Student: The target is the Sensory box/GGDEF domain/EAL domain protein from Pseudomonas, possibly just one domain of it: MDLRLNVNVSGKELSCPGFVDQVTRIIATTGLPAAQLQIEVTESVFLYQPDAIAEVLRQIRHLGVRVALDDFGTGYSSLGYIDRYPIDAVKIDRSFVSRMMTYDRSQAIVSSILSLGRALDLEITAEGVETAEQHNRLRKMGCPYFQGYFLNRPMRSEALEDVMRPVAVCGV

The starting minibinder is: SKLTLIIIKAILLALAFLNKDDEEAKKIAKEILDLLDDDDDDDFTISFEFGDVTVTFTSKGGVVTVTKIIQ

Predicted starting complex, target first:
């Protein structure tokens, strides 16, 4: 079964001494194939010490762990530097997905991110997909992956049993 | 560190899913939720993708949510 585990990591955690060693140890002791782990960071992690953060992320990728840039386009976007980031994937922020249904400017931004992902061989995921109309538009624009509340709403922690049941086939 | 513990438990949850060990998966999922439900300012998101299905654990602004998406 192809599984991917995604975990967001802050700049504080990336800057901790021994972070790469900890990830290395976790993979070695658990036996999870490194390619099945993806670490997600926001662009803001590069603001203060971009070279140090980039080096940590390169070391993570050298282990075989994937790196994704989260919340892309929300404030610290630098299209001039995205080709230099040591990343495998970009996630389109939910605000653009929501606003693209109403605003041509937001749709143009989403289209540009998709084109950039194709040019740089980056995997693109659209976040916050809540409606079939959003999903269909993103599909027509060539977006390959989606996240959202399409079939389920957020649950409180006491609803664990529904999360843990084997996955039902969609289309009932 | 909290991040290290979360990553370990997330990996153990993934392995429990692959082994179809429902009781272990429930136990580990609860442990992750308890870690995310700390009175801590840190935001966390953990998601598991299985083919067309994604299950996401999120802690943002002290609110913990779980979502399951079937494409």
């Amino acid at each position: 079964m192809d599984l991917r585990l995604n975990v967001n990591v802050s700049g504080k955690e990336l800057s901790c001494p021994g972070f790469v060693d900890q990830v290395t140890r976790i993979i070695a002791t658990t036996g999870l194939p490194a390619a099945q782990l993806q670490i997600e960071v926001t662009e803001s992690v590069f603001l203060y010490q971009p070279d140090a953060i980039a080096e940590v992320l390169r070391q993570i990728r050298h282990l075989g762990v994937r790196v994704a840039l989260d919340d892309f386009g929300t404030g610290y976007s630098s299209l001039g530097y995205i080709d230099r980031y040591p990343i495998d994937a970009v996630k389109i922020d939910r605000s653009f997905v929501s606003r693209m249904m109403t605003y041509d400017r937001s749709q143009a931004i989403v289209s540009s991110i998709l084109s950039l992902g194709r040019a740089l061989d980056l995997e693109i995921t659209a976040e916050g997909v809540e409606t079939a109309e959003q999903h269909n538009r993103l599909r027509k624009m060539g977006c390959p992956y989606f996240q959202g509340y399409f079939l389920n709403r957020p649950m409180r922690s006491e609803a664990l049993e529904d999360v843990m049941r084997p996955v039902a086939v969609c289309g009932v | 560190s909290k991040l290290t513990l979360i990553i370990i438990k997330a990996i153990l949850l993934a392995l429990a899913f692959l082994n179809k060990d429902d009781e272990e998966a429930k136990k580990i999922a609860k442990e992750i939720l308890d870690l995310l439900d700390d009175d801590d300012d840190d935001d966390f998101t953990i998601s598991f993708e299985f083919g067309d299905v994604t299950v996401t654990f999120t802690s943002k602004g002290g609110v913990v949510t779980v979502t399951k998406i079937i494409q």

Every structure and binding effect discussed here is predicted by computation, not measured.

What does E49N do, in the binder's first strand?

Tutor: Glu49 has no contacts we can trust, because the starting design lacks a reliable position on the target. The swap is predicted to be damaging. Asn removes a charge and shortens the side chain, but the binder remains unplaced, so contacts cannot explain the loss.

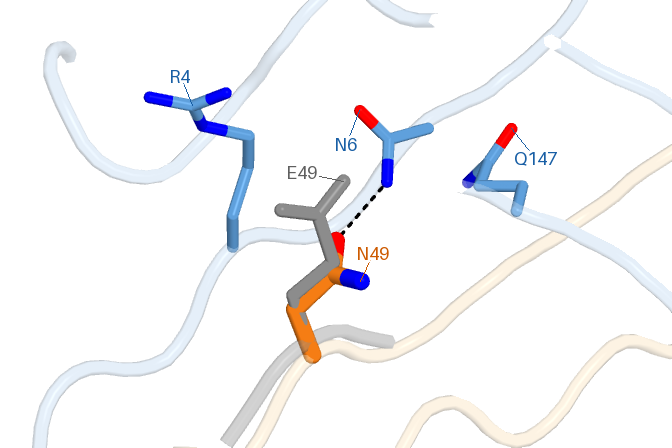
E49N beside the target's Arg4, Asn6 and Gln147, with the old side chain gray, the new one orange and target residues blue. These views use one predicted model apiece and draw its polar contacts as dashes; some don't hold up in repeat predictions, and the text doesn't count them.

Student: What about I11H, in the first helix?

Tutor: The binder's Ile11 has no dependable partners either. The variant scores below the start, and its placement is still uncertain. A polar ring may be a poor substitute for a hydrophobic side chain here, though that is only an inference.

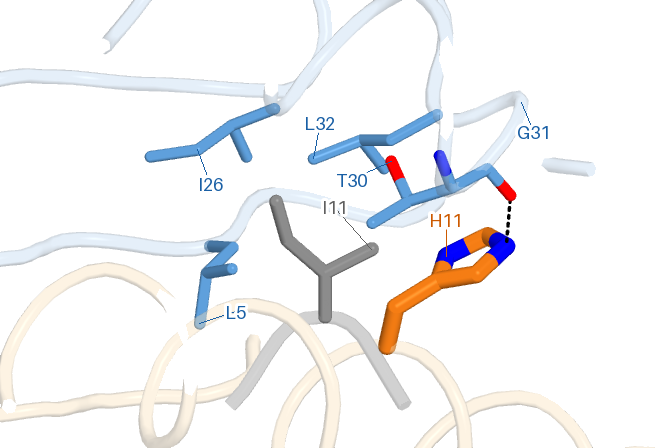
I11H with the target's Leu5, Ile26, Thr30 and Leu32.

Student: And A25L+F44V+T67S?

Tutor: These lie in the binder's second helix, first strand and third strand, none with known contacts. Together they are predicted to be tolerated, with little change either way. No convincing binding arrangement emerges, so we keep the start.

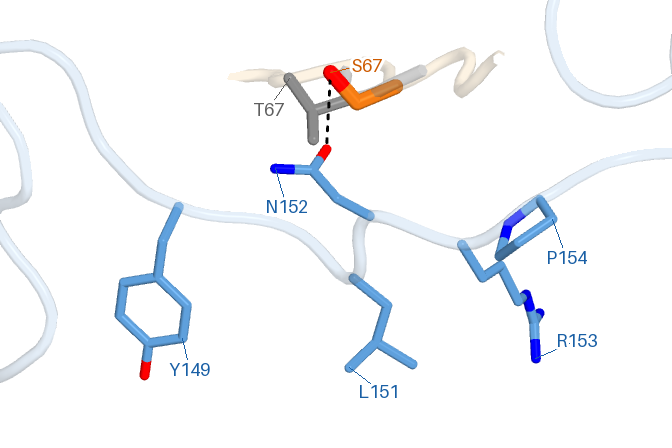
T67S with the target's Tyr149, Leu151 and Asn152.

Student: Suppose E49N comes with other swaps, as A14S+E49N+F57W?

Tutor: That also changes Ala14 in the binder's first helix and Phe57 in its second strand, again with no contacts to go on. The result is a poorer predicted binder, still without a settled position. E49N was unfavorable alone and may contribute, but the other two cannot be judged separately.

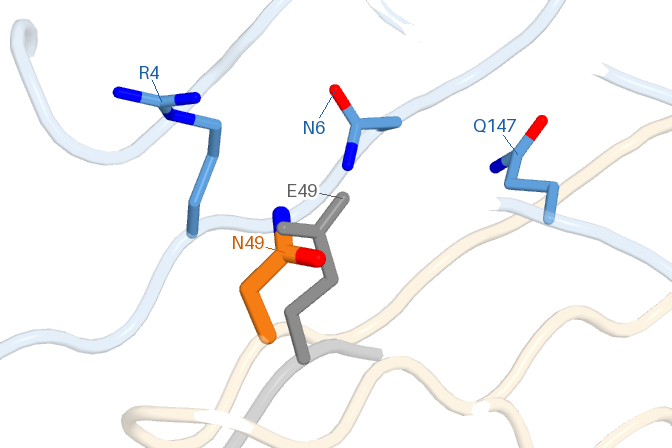
E49N with the target's Arg4, Asn6 and Gln147.

Student: How does K26M+D43N+I46L fare?

Tutor: The binder's Lys26 is in the second helix, Asp43 in a loop and Ile46 in the first strand, all without established partners. The variant scores about level with the start and is not kept. It does show contacts: Met26 rests against the target's Leu160, Glu161 and Met164, and Leu46 against its Leu5 and Val7, while Asn43 finds nothing consistent. Those largely hydrophobic pairings look reasonable, yet bring no predicted gain.

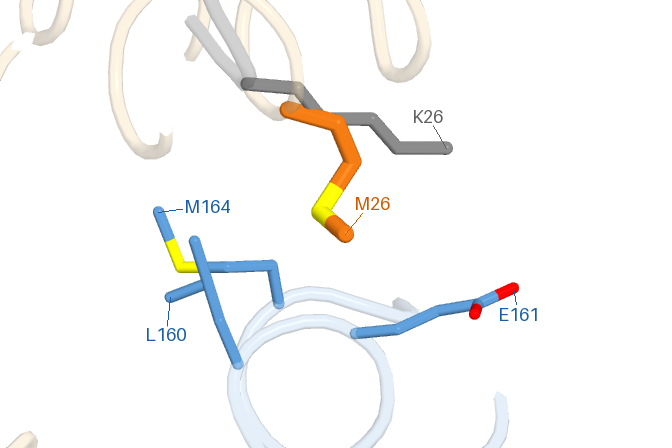
K26M with the target's Leu160, Glu161 and Met164.

Student: What happens with I69L?

Tutor: We cannot say what Ile69, in the binder's third strand, touches at this point. The swap is predicted to be tolerated, without benefit. Leu has much the same size and hydrophobicity, and the placement stays unresolved, so the start remains the best design so far.

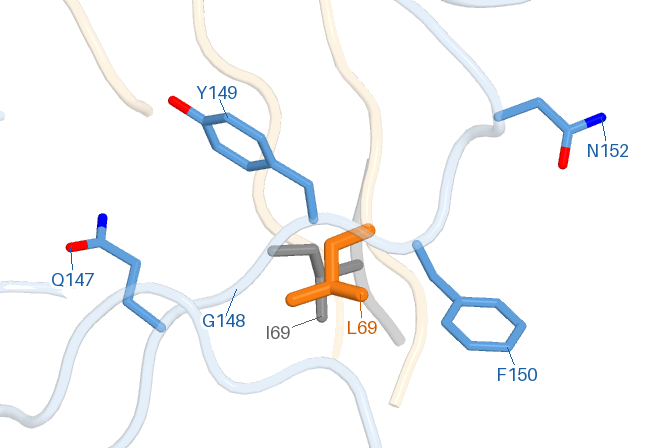
I69L with the target's Gln147, Gly148 and Tyr149.

Student: What comes of I7E+A10V+D22E?

Tutor: Ile7 and Ala10 belong to the binder's first helix and Asp22 to its second, with no reliable contacts. The combination is predicted to be damaging. No trustworthy complex appears. Putting a charge in place of hydrophobic Ile7 could be costly, but any of the three might be responsible.

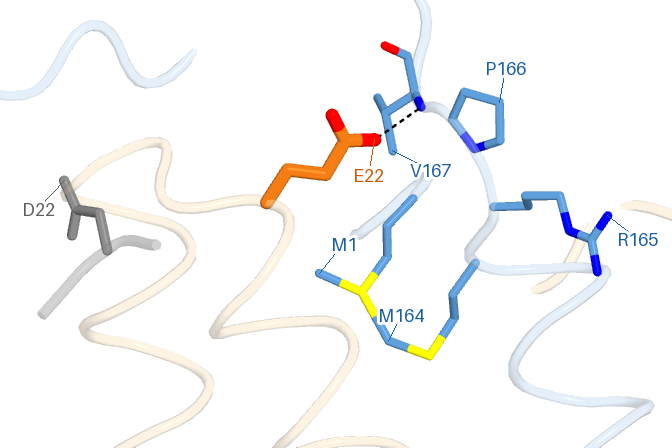
D22E near the target's Met164, Arg165 and Pro166, with the old binder laid onto the new pose.

Student: And T45K+T67E+I70F?

Tutor: Thr45 is in the binder's first strand, and Thr67 and Ile70 are in its third, none with a firm partner. This is a far better predicted binder, and it becomes the best design so far.

The binder now has a defined position. Its Lys45 lies against the target's Asn8, forms a backbone-to-backbone hydrogen bond with it, and makes a salt bridge to the target's Glu127. Its Glu67 rests on the target's Tyr149 and hydrogen-bonds to it, while Phe70 only grazes the target's Phe150, Leu151 and Asn152. The new polar contacts plausibly help fix the strands in place, but no swap can be credited individually.

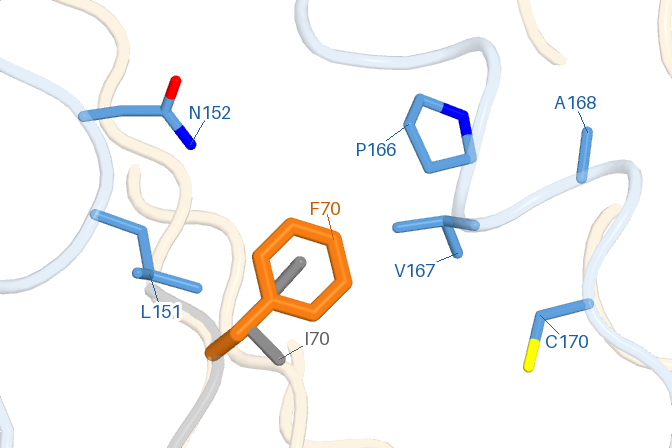
I70F with the target's Leu151, Asn152 and Pro166.

Student: With those three in place, what does F44R do?

Tutor: Phe44, in the binder's first strand, only brushes the target's Glu13. The modelled interface improves greatly, and this is now the best design so far.

Arg44 forms a salt bridge with that Glu13 and a hydrogen bond to the backbone of the target's Asn8. The binder's Asp43 and Lys45 gain hydrogen bonds from their backbones to Asn8, and its Ile11 now meets the target's Leu5. A long, positive side chain probably suits this acidic, polar spot, offering interactions that neither Phe nor the earlier Val could.

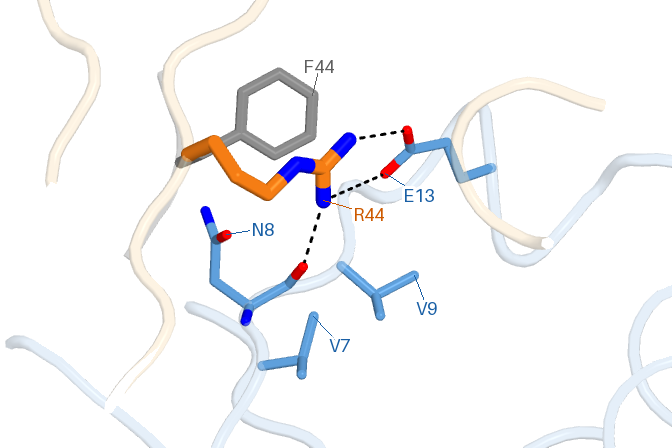
F44R with the target's Val7, Asn8, Val9 and Glu13.

Student: What about K26R+I46V+E49N on that design?

Tutor: The binder's Lys26 just reaches the target's Met164, and Ile46 lightly touches its Leu5, Asn6 and Val7. Glu49 lies against the target's Arg4, pairs backbones with it, and hydrogen-bonds to the target's Asn6 and Gln147. The variant scores far below the best design so far.

The binder shifts. Arg26 meets the target's Ala159 and Val46 its Val7. Asn49 keeps the Arg4 and Asn6 contacts but loses Gln147, which bonds to the binder's Glu67 instead. The binder's Leu18 and Phe50 leave the target's Leu3, although Phe48 moves onto it. Shorter, neutral Asn may fit this polar patch less well, but the blame cannot be divided from this round.

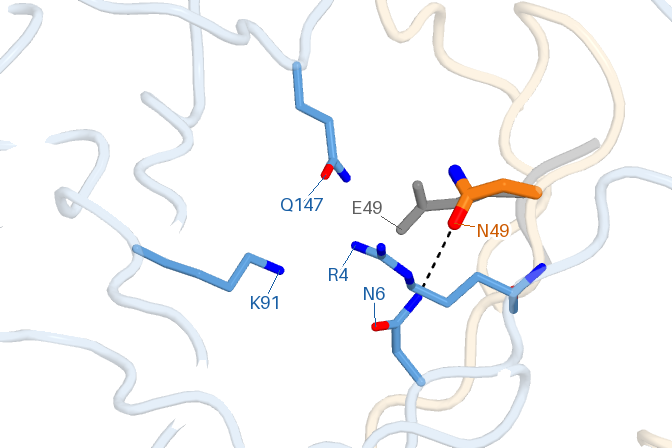
E49N with the target's Arg4, Asn6, Lys91 and Gln147.

Student: How does D22Y+E67R+I69V turn out?

Tutor: The binder's Asp22 has no lasting contact, Glu67 hydrogen-bonds to the target's Tyr149, and Ile69 sits against the target's Gly148 and Tyr149. The modelled interface deteriorates, so these swaps are dropped.

In a shifted arrangement, Tyr22 touches the target's Glu161, and both Arg67 and Val69 lie on its Tyr145. Arg67 gains a salt bridge to the target's Glu123 but comes close to the like charge of its Arg4. The binder's Glu49 also loses its bond to Gln147. Repulsion and the departure from Tyr149 may outweigh the new contacts, although the three effects are entangled.

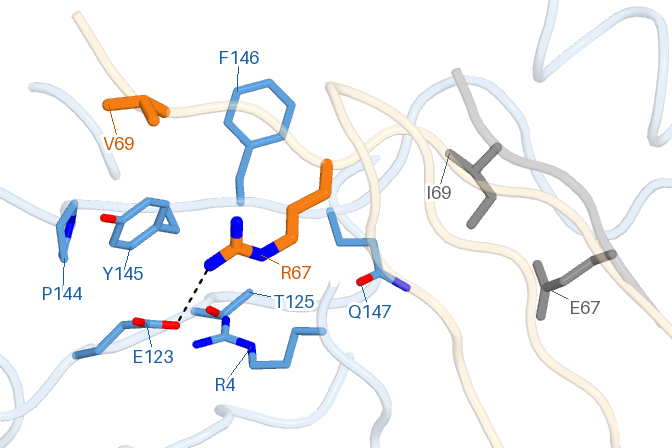
E67R and I69V with the target's Arg4, Glu123 and Tyr145, with the old binder laid onto the new pose.

Student: What does A10Y do?

Tutor: Ala10, in the binder's first helix, nestles against the target's Leu5. The swap is predicted to be severely damaging. Tyr10 finds no stable partner, and the binder moves: its Leu3 loses the target's Val9, and its Ala14 loses the target's Leu3. New contacts, including binder Ile8 with target Thr29, do not compensate. There is probably too little room for a ring where the helix approaches Leu5.

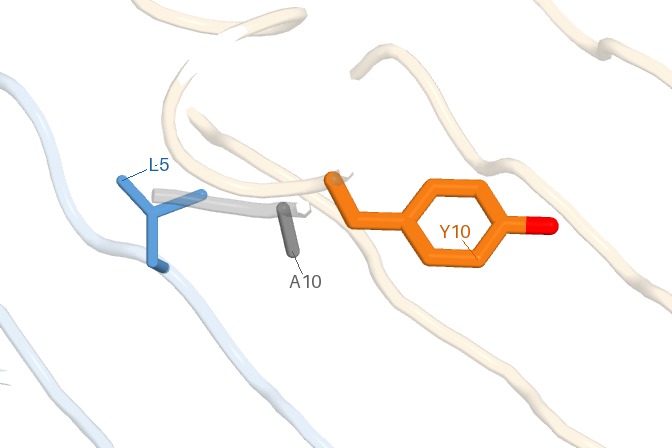
A10Y with the target's Leu5.

Student: And next door, I11L?

Tutor: The binder's Ile11 fits against the target's Leu5, Thr30 and Leu32. The variant is a much poorer predicted binder. Leu11 touches the same three residues, but the binder's Leu3 loses the target's Val9 and Glu13, and its Ile8 loses the target's Ile26. Its Ile7 and Ile46 gain contact with the target's Val7. The different branching may change how the helix sits. Since His was also unfavorable, Ile's particular shape seems to matter.

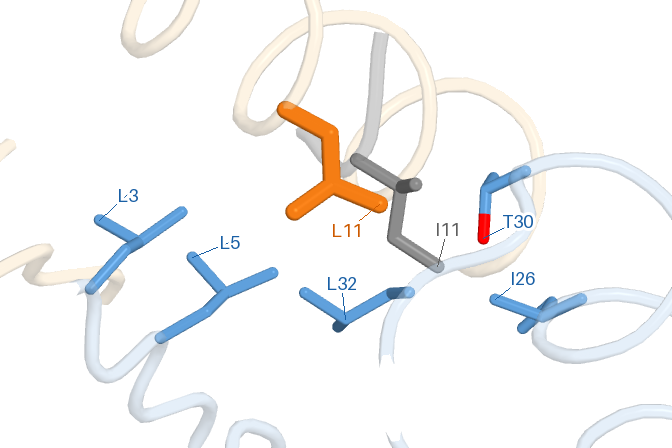
I11L with the target's Leu3, Leu5, Ile26, Thr30 and Leu32.

Student: What does D22Y do by itself?

Tutor: The binder's Asp22, as before, holds no consistent contact with the target. The variant scores below the best design so far. Tyr22 reaches the target's Pro166, and the binder's Gly51 gains a backbone hydrogen bond with the target's Asp2, so the contacts do not explain the decline. Asp might help stabilize the beginning of the binder's second helix, but that is conjecture.

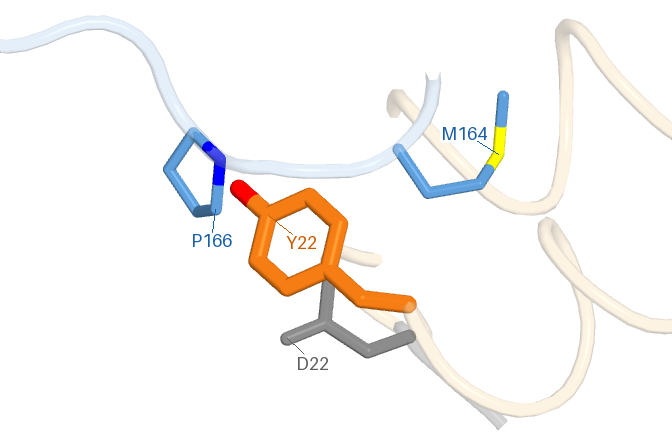
D22Y with the target's Met164 and Pro166.

Student: What about F50L?

Tutor: Phe50, in the binder's first strand, covers the target's Met1 and Leu3. The modelled interface deteriorates sharply. Leu50 keeps only Leu3, and as the binder shifts, its Leu18 loses that same target residue while Phe48 gains it. The broad aromatic ring probably spans this hydrophobic patch in a way the smaller Leu cannot.

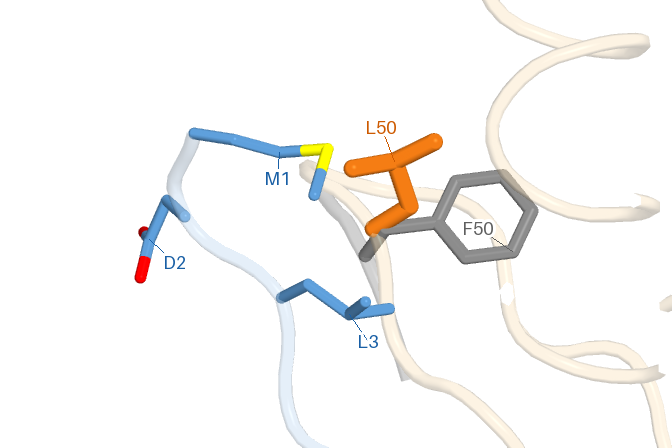
F50L with the target's Met1, Asp2 and Leu3.

Student: And I46V on its own?

Tutor: The binder's Ile46 makes only glancing contact with the target's Leu5, Asn6 and Val7. Shortening it is predicted to be highly damaging. Val46 and the binder's Ile7 both settle against the target's Val7, while the binder's Leu3 loses the target's Phe19. Ile's extra carbon may support the packing between the binder's strand and helix, which would fit the same-sized Leu being tolerated in an earlier combination. This swap could also account for much of the loss with K26R+I46V+E49N.

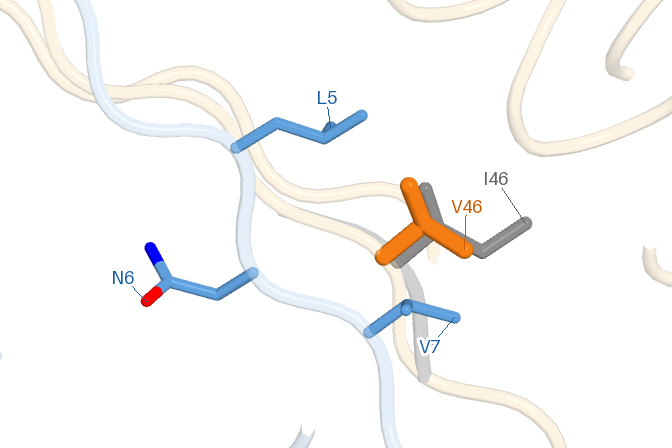
I46V with the target's Leu5, Asn6 and Val7.

Student: Which design comes out best overall?

Tutor: The one carrying F44R+T45K+T67E+I70F. It is a far better predicted binder than the start and has a confidently modelled interface. Its sequence is: SKLTLIIIKAILLALAFLNKDDEEAKKIAKEILDLLDDDDDDDRKISFEFGDVTVTFTSKGGVVTVEKIFQ

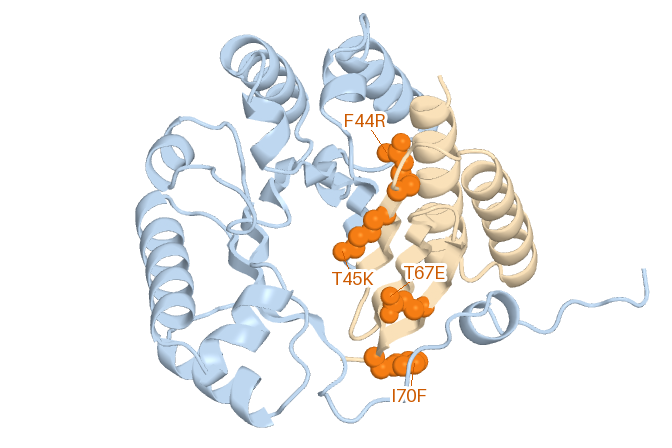
The whole final complex, with the target pale blue, the binder pale orange and side chains that differ from the start as orange spheres.

Student: So what does this target want from a binder?

Tutor: The predictions favor a binder strand that pairs backbones with the target's Arg4, Asn6 and Asn8, through binder residues 49, 47 and 45. Along it they favor long, charged side chains: Arg44 for the target's Glu13, Lys45 for its Glu127, and Glu49 for its Asn6 and Gln147. Arg44 has the clearest support, because it was introduced alone.

Beside that strand, they favor closely fitted hydrophobic residues: small Ala10 against the target's Leu5, Ile11 against its Leu5, Thr30 and Leu32, aromatic Phe50 over its Met1 and Leu3, and full-length Ile46. The binder's Glu67 and Ile69 hold the target's Tyr149, and its Ala29 and Leu33 meet the target's Leu160, though their individual contributions are less certain.

The predictions argue against bulk at binder position 10, reshaping Ile11, shrinking Ile46 or Phe50, Asn at 49, Tyr at 22 and, more tentatively, a positive charge at 67. Even a conservative swap, or one that adds contacts, can weaken predicted binding.